Side-chain swaps in an antibody against a DPANN protein

The target, a nucleotide modification associated domain-containing protein from the DPANN group (possibly just one domain of it): MNEPLMEAIADEVKELLKEKNKSYGDGNITSIGKQGILIRLQEKVERLKNMIEKDIDDKESREDSWKDIIGYGIIGTMVERGGWE

The starting antibody Fv, heavy and light chains: VH: DVQLQESGPSLVKPSQTLSLTCSVTGDSVSSNDWSWIRKFPGNRLEYMGYVSDSGSTYYNPSLKSRISITRDTSKNQYYLDLNSVTTEDTATYYCANLGLEYWGQGTLVTVSA VL: DIVLTQSPATLSVTPGNSVSLSCRASQSVSKFLHWYQQKSHESPRLLIKYASKLESGIPSRFSGSGSGTDFTLSINSVETEDFGMYFCQQSDYLPLTFGGGTKLEIK

Predicted structure:
Amino acid sequence: MNEPLMEAIADEVKELLKEKNKSYGDGNITSIGKQGILIRLQEKVERLKNMIEKDIDDKESREDSWKDIIGYGIIGTMVERGGWE
Amino acid sequence: DVQLQESGPSLVKPSQTLSLTCSVTGDSVSSNDWSWIRKFPGNRLEYMGYVSDSGSTYYNPSLKSRISITRDTSKNQYYLDLNSVTTEDTATYYCANLGLEYWGQGTLVTVSA
Amino acid sequence: DIVLTQSPATLSVTPGNSVSLSCRASQSVSKFLHWYQQKSHESPRLLIKYASKLESGIPSRFSGSGSGTDFTLSINSVETEDFGMYFCQQSDYLPLTFGGGTKLEIK
């Protein structure tokens, strides 16, 4: 496994989540619980699936979708651990 | 500071499309998730849907595909279109962020012949 | 959809007394239950997030408790400015849903 590349991607997602968190007054990115996160995650998966099926030549948009999926996984894990504390 | 302001017609005839604009200041429309909510006579609140920071949408199933939420990032605005309205769509309409922390002032839309 | 049932529908109180407002969810919403105040001709004002977290700028006489299906908003020593409508709102499920409201009125 290319560990440096894996680490770089993880850092990118971390920084994206930190940026989103600054947009909310209480600094909390867990505004929606597990069931709502699951629905939002499903929407991102379906978007990515459509891009792959239609062979859409937009690598940047596909990467954004992948990073969003990682981000929702982090948020979902935070909610499981009571991450609003 | 983030501020939201609804604009659009206050009177719409049945069977027409209700179209509203939310103007956002203090944040970029492309940097957040944005909602529409309405309050009926009698104090019942209904969540209508959102447009996300990526442009994806979620719609309340109760609106039966009559709803469309769109945005224009160059104008820093997002929009509500509600098709085939009836008098039962008479309500005060609010824009807000997804977390419902920041609300516009609300705009009353009456659906009447 | 998650149904939130608020009780009582109307609560009459003399300023200075304390009150509690109830919100019950049809299914567990964990801590994802929030409380709003709405006065006539104003937009809703967020009071409490995550059942018990007091929002910045909200007086400390407001407090919230509960988890799962049963939630309470408490107002210690009600002031004249507190009269109006109170709504609970859940964010554990989509669509987001609101309770029917409790009207807090003088006497």

Antibody residues are labelled heavy or light and numbered sequentially along each chain; unlabelled residues are the target's. At the start, the heavy chain meets helical Lys20, Tyr24, Ile39, Arg40, Glu43 and Lys44. The light chain covers the stretch from Thr30 to Gly36 and reaches Ile39, Val79 and Trp84.

Every structure and binding outcome here comes from a predictive model, not an experiment. Each step makes one or two swaps in the template, the best design so far.

1. What does swapping light aspartate 92 to glutamate, in CDR-L3, do? It is expected to enhance affinity, and the variant becomes the template. Light Asp92 hydrogen-bonds to the backbone of Lys34, Gln35 and Gly36. Glutamate gives up the Lys34 bond, still bonds to the other two, and packs against Gly33 and Gln35. Its extra methylene probably lets it lie along this surface while remaining polar.

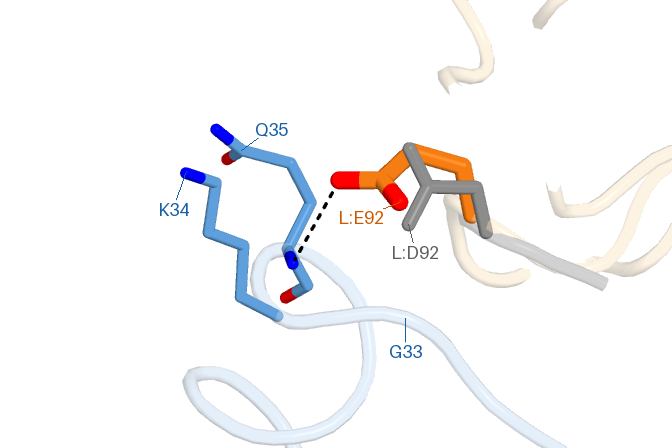
Light aspartate 92 to glutamate beside Gly33, Lys34 and Gln35, with the old side chain gray, the new one orange and target residues blue. Here and below, any dashes link polar atoms that lie close in one sampled model; the discussion ignores those that don't recur across predictions.

2. What comes of pairing heavy aspartate 33 to glutamate with light lysine 31 to serine? The result is expected to be a stronger binder, and both swaps carry forward. In CDR-H1, heavy Glu33 keeps the salt bridge to Arg40 and trades a main-chain bond to Asn28 for packing on Tyr24. In CDR-L1, serine touches Trp84 as lysine did, while light Leu94 gains contact with Arg40. The longer acid may help, but neither swap is tested alone.

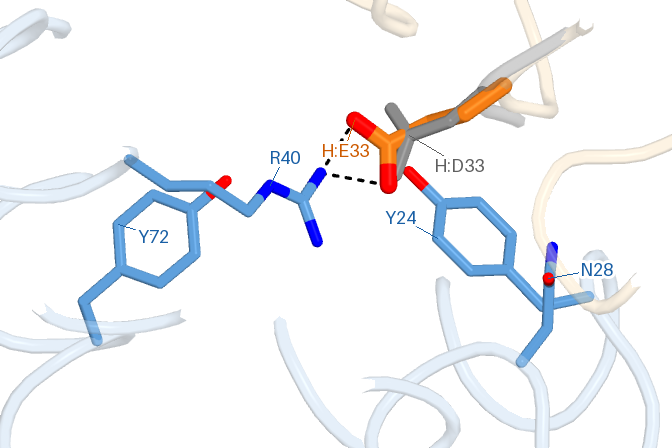
Heavy aspartate 33 to glutamate with Tyr24, Asn28, Arg40 and Tyr72.

3. How does heavy serine 52 to aspartate fare in CDR-H2? By the model, this design is more likely to bind, and it takes over as the template. Serine only grazes Lys44, whereas aspartate forms a salt bridge with it, and heavy Ser56 adds a hydrogen bond to the same lysine. Giving that positive charge a negative partner is the likely source of the gain.

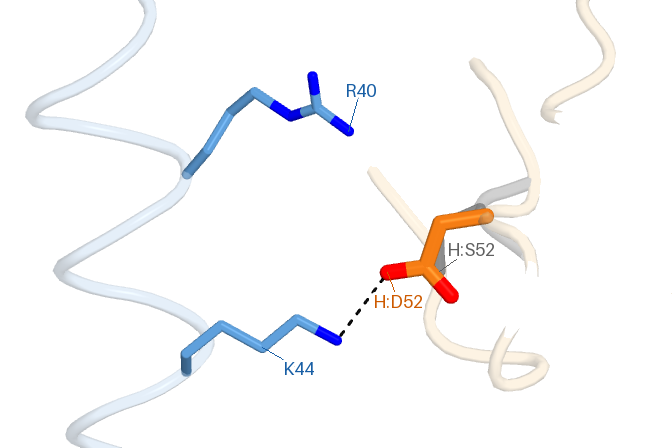
Heavy serine 52 to aspartate near Arg40 and Lys44.

4. What if light serine 28 to histidine accompanies light tyrosine 93 to threonine? Together they are expected to enhance affinity, so both join the template. Histidine brushes Gln35 from a CDR-L1 position that had no steady contact, and threonine packs on Gln35 as tyrosine did. More changes elsewhere: heavy Glu101 and light Lys49 reach Asp26, and light Tyr50 exchanges bonds to Gly27 and Thr30 for one to Asn28, which heavy Asn32 releases. The interface may be resettling, though neither swap can be credited individually.

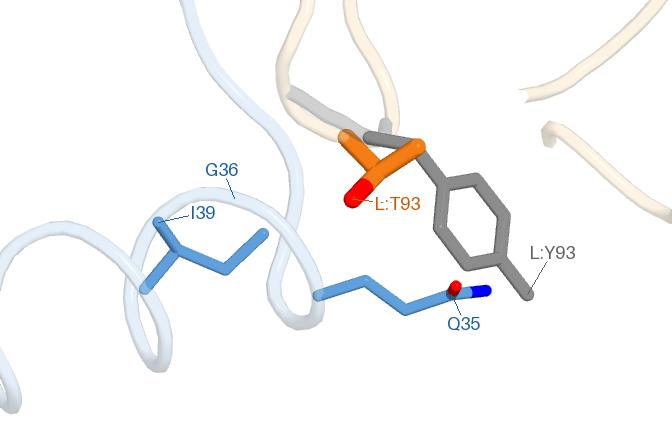
Light tyrosine 93 to threonine with Gln35, Gly36 and Ile39.

5. What follows from light tyrosine 50 to phenylalanine in CDR-L2? Predicted affinity is about the same, and the template stays. Without the hydroxyl, the bond to Asn28 disappears, but the ring still rests on Trp84 and now meets Ser31. The antibody's contacts with Asp26 also go, including a close approach by the like-charged light Glu55. The hydroxyl appears dispensable, perhaps because these changes balance.

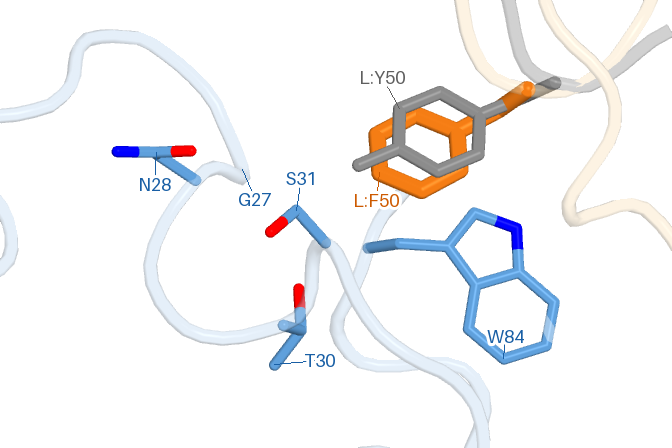
Light tyrosine 50 to phenylalanine among Gly27, Asn28, Thr30, Ser31 and Trp84.

6. How do light glutamate 92 to aspartate and light threonine 93 to tyrosine, both starting residues, perform now? The variant is expected to be a weaker binder and is set aside. Aspartate recovers its bond to the Lys34 backbone but lacks glutamate's packing on Gly33 and Gln35, while tyrosine still touches Gln35. Light Leu94 gains Gly36, and light Tyr50 loses Asn28. This agrees with step 1, although the two swaps cannot be separated here.

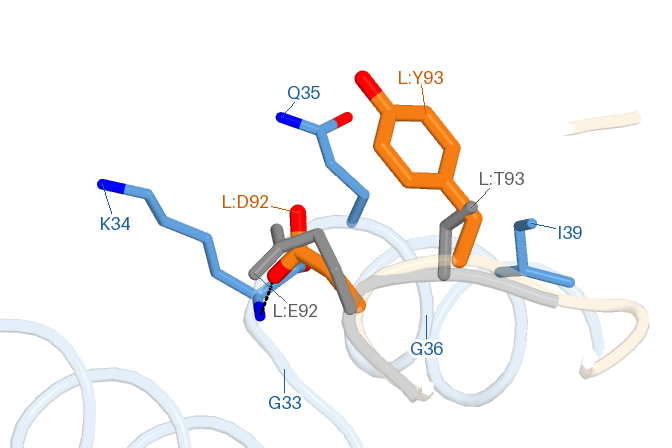
Light glutamate 92 to aspartate and light threonine 93 to tyrosine, with Gly33, Lys34, Gln35, Gly36 and Ile39.

7. What is the effect of light tyrosine 50 to leucine? It is expected to reduce affinity, so tyrosine stays. Leucine holds neither Asn28 nor Trp84 and finds no other steady partner, though heavy Gly99 picks up a main-chain bond to Asn28. Since phenylalanine is tolerated, the position seems to need an aromatic ring that reaches Trp84, and hydrophobicity alone is not enough.

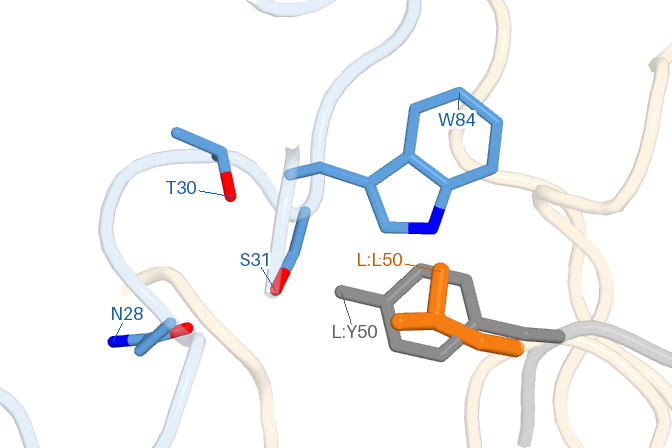
Light tyrosine 50 to leucine near Asn28, Thr30, Ser31 and Trp84.

8. Where do light glutamine 27 to arginine and light glutamate 92 to leucine lead? By the model, the design is far less likely to bind, and neither swap is kept. Light Gln27 has only a glancing contact with Gln35, whereas light Glu92 both packs and hydrogen-bonds there. The variant cannot be placed reliably, so its contacts are unknown. Losing the polar group at light 92 is a plausible cause, but this step cannot assign blame.

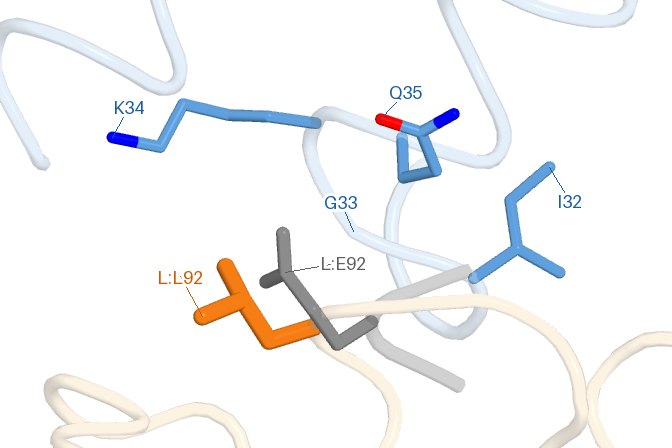
Light glutamate 92 to leucine beside Ile32, Gly33, Lys34 and Gln35.

9. What happens with heavy asparagine 32 to histidine plus heavy aspartate 52 to glycine? A weaker binder is expected, and the template is retained. Asparagine bonds to the Ser23 backbone and packs on Tyr24; histidine engages only Ser23. Glycine, with no side chain, forfeits the Lys44 salt bridge. Heavy Glu33 also loses its packing on Tyr24, and heavy Tyr50 lets go of Arg40. The missing salt bridge fits step 3, but either swap could contribute.

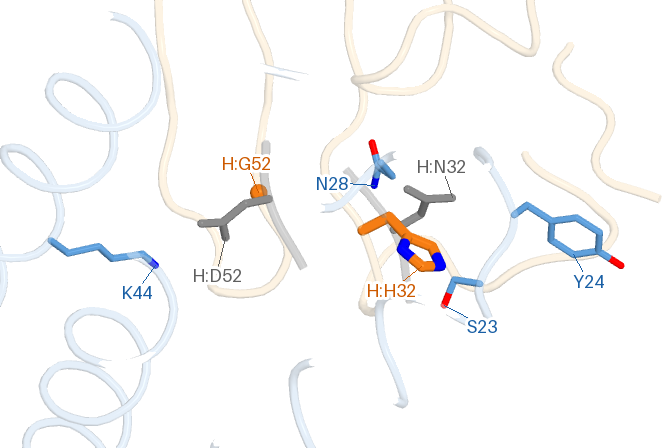
Heavy asparagine 32 to histidine and heavy aspartate 52 to glycine, with Ser23, Tyr24, Asn28 and Lys44.

10. What does light leucine 94 to arginine bring to CDR-L3? It is expected to reduce affinity sharply and is dropped. Leucine packs against Ile39 and Arg40, while the variant has no dependable binding position. Arginine would presumably put a positive charge against a hydrophobic side chain and next to another arginine.

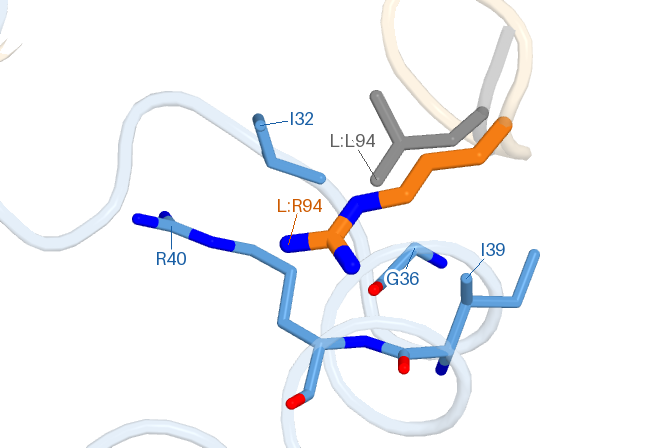
Light leucine 94 to arginine, laid onto the template's pose, with Ile32, Gly36, Ile39 and Arg40.

11. How does CDR-L1 respond to light glutamine 27 to tryptophan with light phenylalanine 32 to methionine? This design is expected to be a much weaker binder, and both swaps are discarded. Light Gln27 is peripheral, but light Phe32 nestles among Ser31, Ile32, Gly33, Val79 and Trp84. No convincing complex emerges. Flexible methionine may fill that space poorly compared with a flat ring, though the bulky tryptophan could also be responsible.

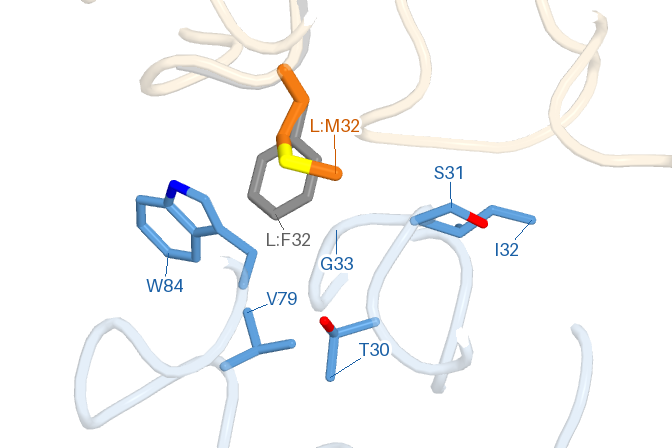
Light phenylalanine 32 to methionine, laid onto the template's pose, among Thr30, Ser31, Ile32, Gly33, Val79 and Trp84.

12. What about light serine 91 to tyrosine, in CDR-L3? The model makes binding far less likely, and serine remains. It hydrogen-bonds to the Ser31 backbone and pairs main chain to main chain with Gly33. The variant's placement is uncertain, but such a close approach probably leaves no room for a ring.

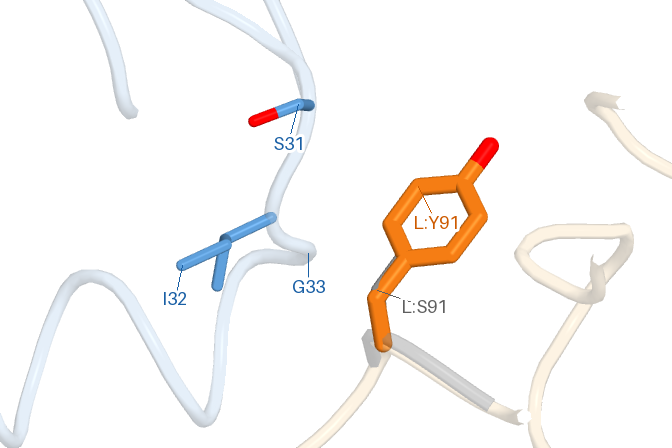
Light serine 91 to tyrosine, laid onto the template's pose, beside Ser31, Ile32 and Gly33.

13. What does heavy asparagine 32 to phenylalanine do in CDR-H1? A large loss of affinity is expected, so the template stands. Asparagine's contacts with Ser23 and Tyr24 give way to a complex the model cannot settle on. Phenylalanine's side chain is larger and cannot hydrogen-bond, whereas histidine in step 9 still bonds to Ser23. A compact polar residue seems to suit this spot.

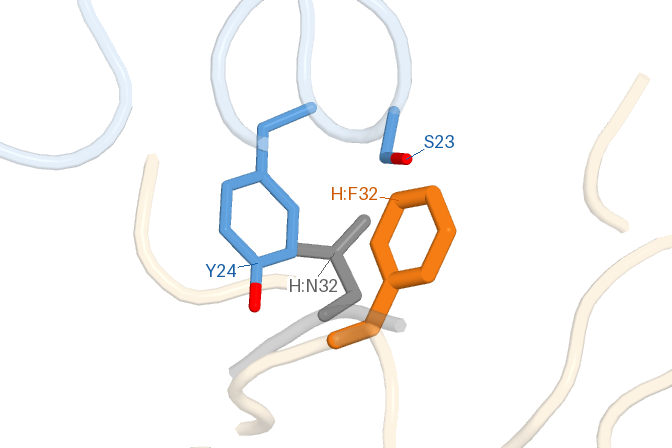
Heavy asparagine 32 to phenylalanine next to Ser23 and Tyr24.

14. How do heavy serine 54 to arginine and heavy asparagine 97 to proline fare together? Expected affinity hardly changes, and neither is adopted. In CDR-H2, arginine replaces serine's bond to Lys44 with salt bridges to Asp64 and Asp68, but sits close to the positive Lys20 and Lys44. In CDR-H3, proline skims Asn28 where asparagine skimmed Gly27. Bonds from heavy Ser56 to Lys44 and light Tyr50 to Asn28 disappear. Attraction may be offset by repulsion and lost bonds.

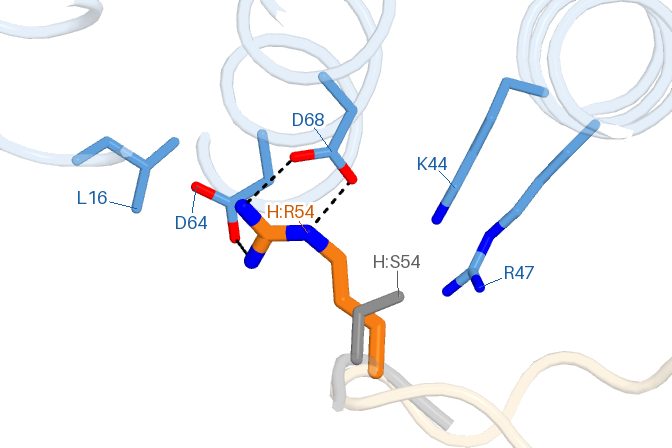
Heavy serine 54 to arginine with Leu16, Lys44, Arg47, Asp64 and Asp68.

15. What does light glutamate 92 to leucine do on its own? The variant is expected to be a far weaker binder and is not kept. Glutamate's contacts with Gly33, Gln35 and Gly36 are replaced by no trustworthy arrangement. This swap alone is thus enough to account for step 8. Both acids tried here can hydrogen-bond to the target's backbone through their side chains, which suggests what leucine lacks.

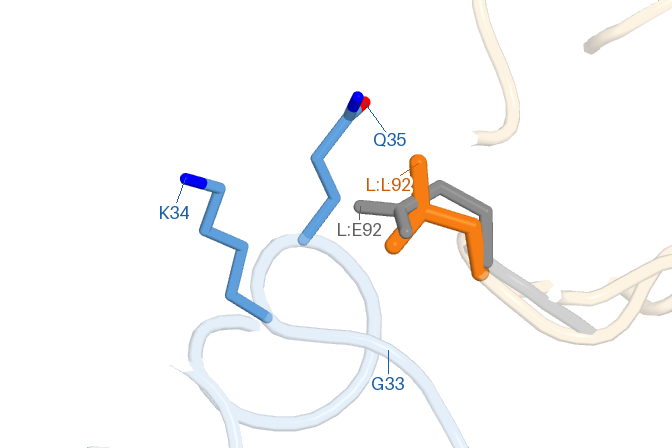
Light glutamate 92 to leucine, laid onto the template's pose, beside Gly33, Lys34 and Gln35.

The best design overall is the template from step 4: VH: DVQLQESGPSLVKPSQTLSLTCSVTGDSVSSNEWSWIRKFPGNRLEYMGYVDDSGSTYYNPSLKSRISITRDTSKNQYYLDLNSVTTEDTATYYCANLGLEYWGQGTLVTVSA VL: DIVLTQSPATLSVTPGNSVSLSCRASQHVSSFLHWYQQKSHESPRLLIKYASKLESGIPSRFSGSGSGTDFTLSINSVETEDFGMYFCQQSETLPLTFGGGTKLEIK

It carries heavy Glu33 and Asp52 with light His28, Ser31, Glu92 and Thr93. It is expected to be a far stronger binder than the starting antibody, and its interface is modelled with confidence.

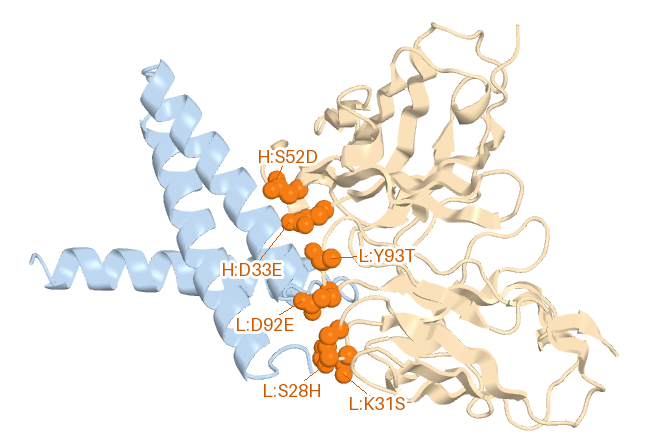
The final complex, with the target pale blue, the antibody pale orange and side chains that differ from the start as orange spheres.

So what does this target want from a binder? On the heavy chain, the predictions favor acids facing its positive residues: heavy Glu33 at Arg40, heavy Asp52 at Lys44 and heavy Asp53 at Lys20. They also favor a compact polar residue at heavy 32, beside Ser23 and Tyr24.

On the light chain, they favor a small serine at light 91 and an acid, preferably glutamate, at light 92, both bonding to the target's backbone. An aromatic ring at light 50 and leucine at light 94 supply packing against Trp84 and Ile39. Light Phe32 also looks worth keeping, though it is never swapped alone. The predictions argue against bulky rings at light 91 or heavy 32, leucine at light 50 or 92, and arginine at light 94.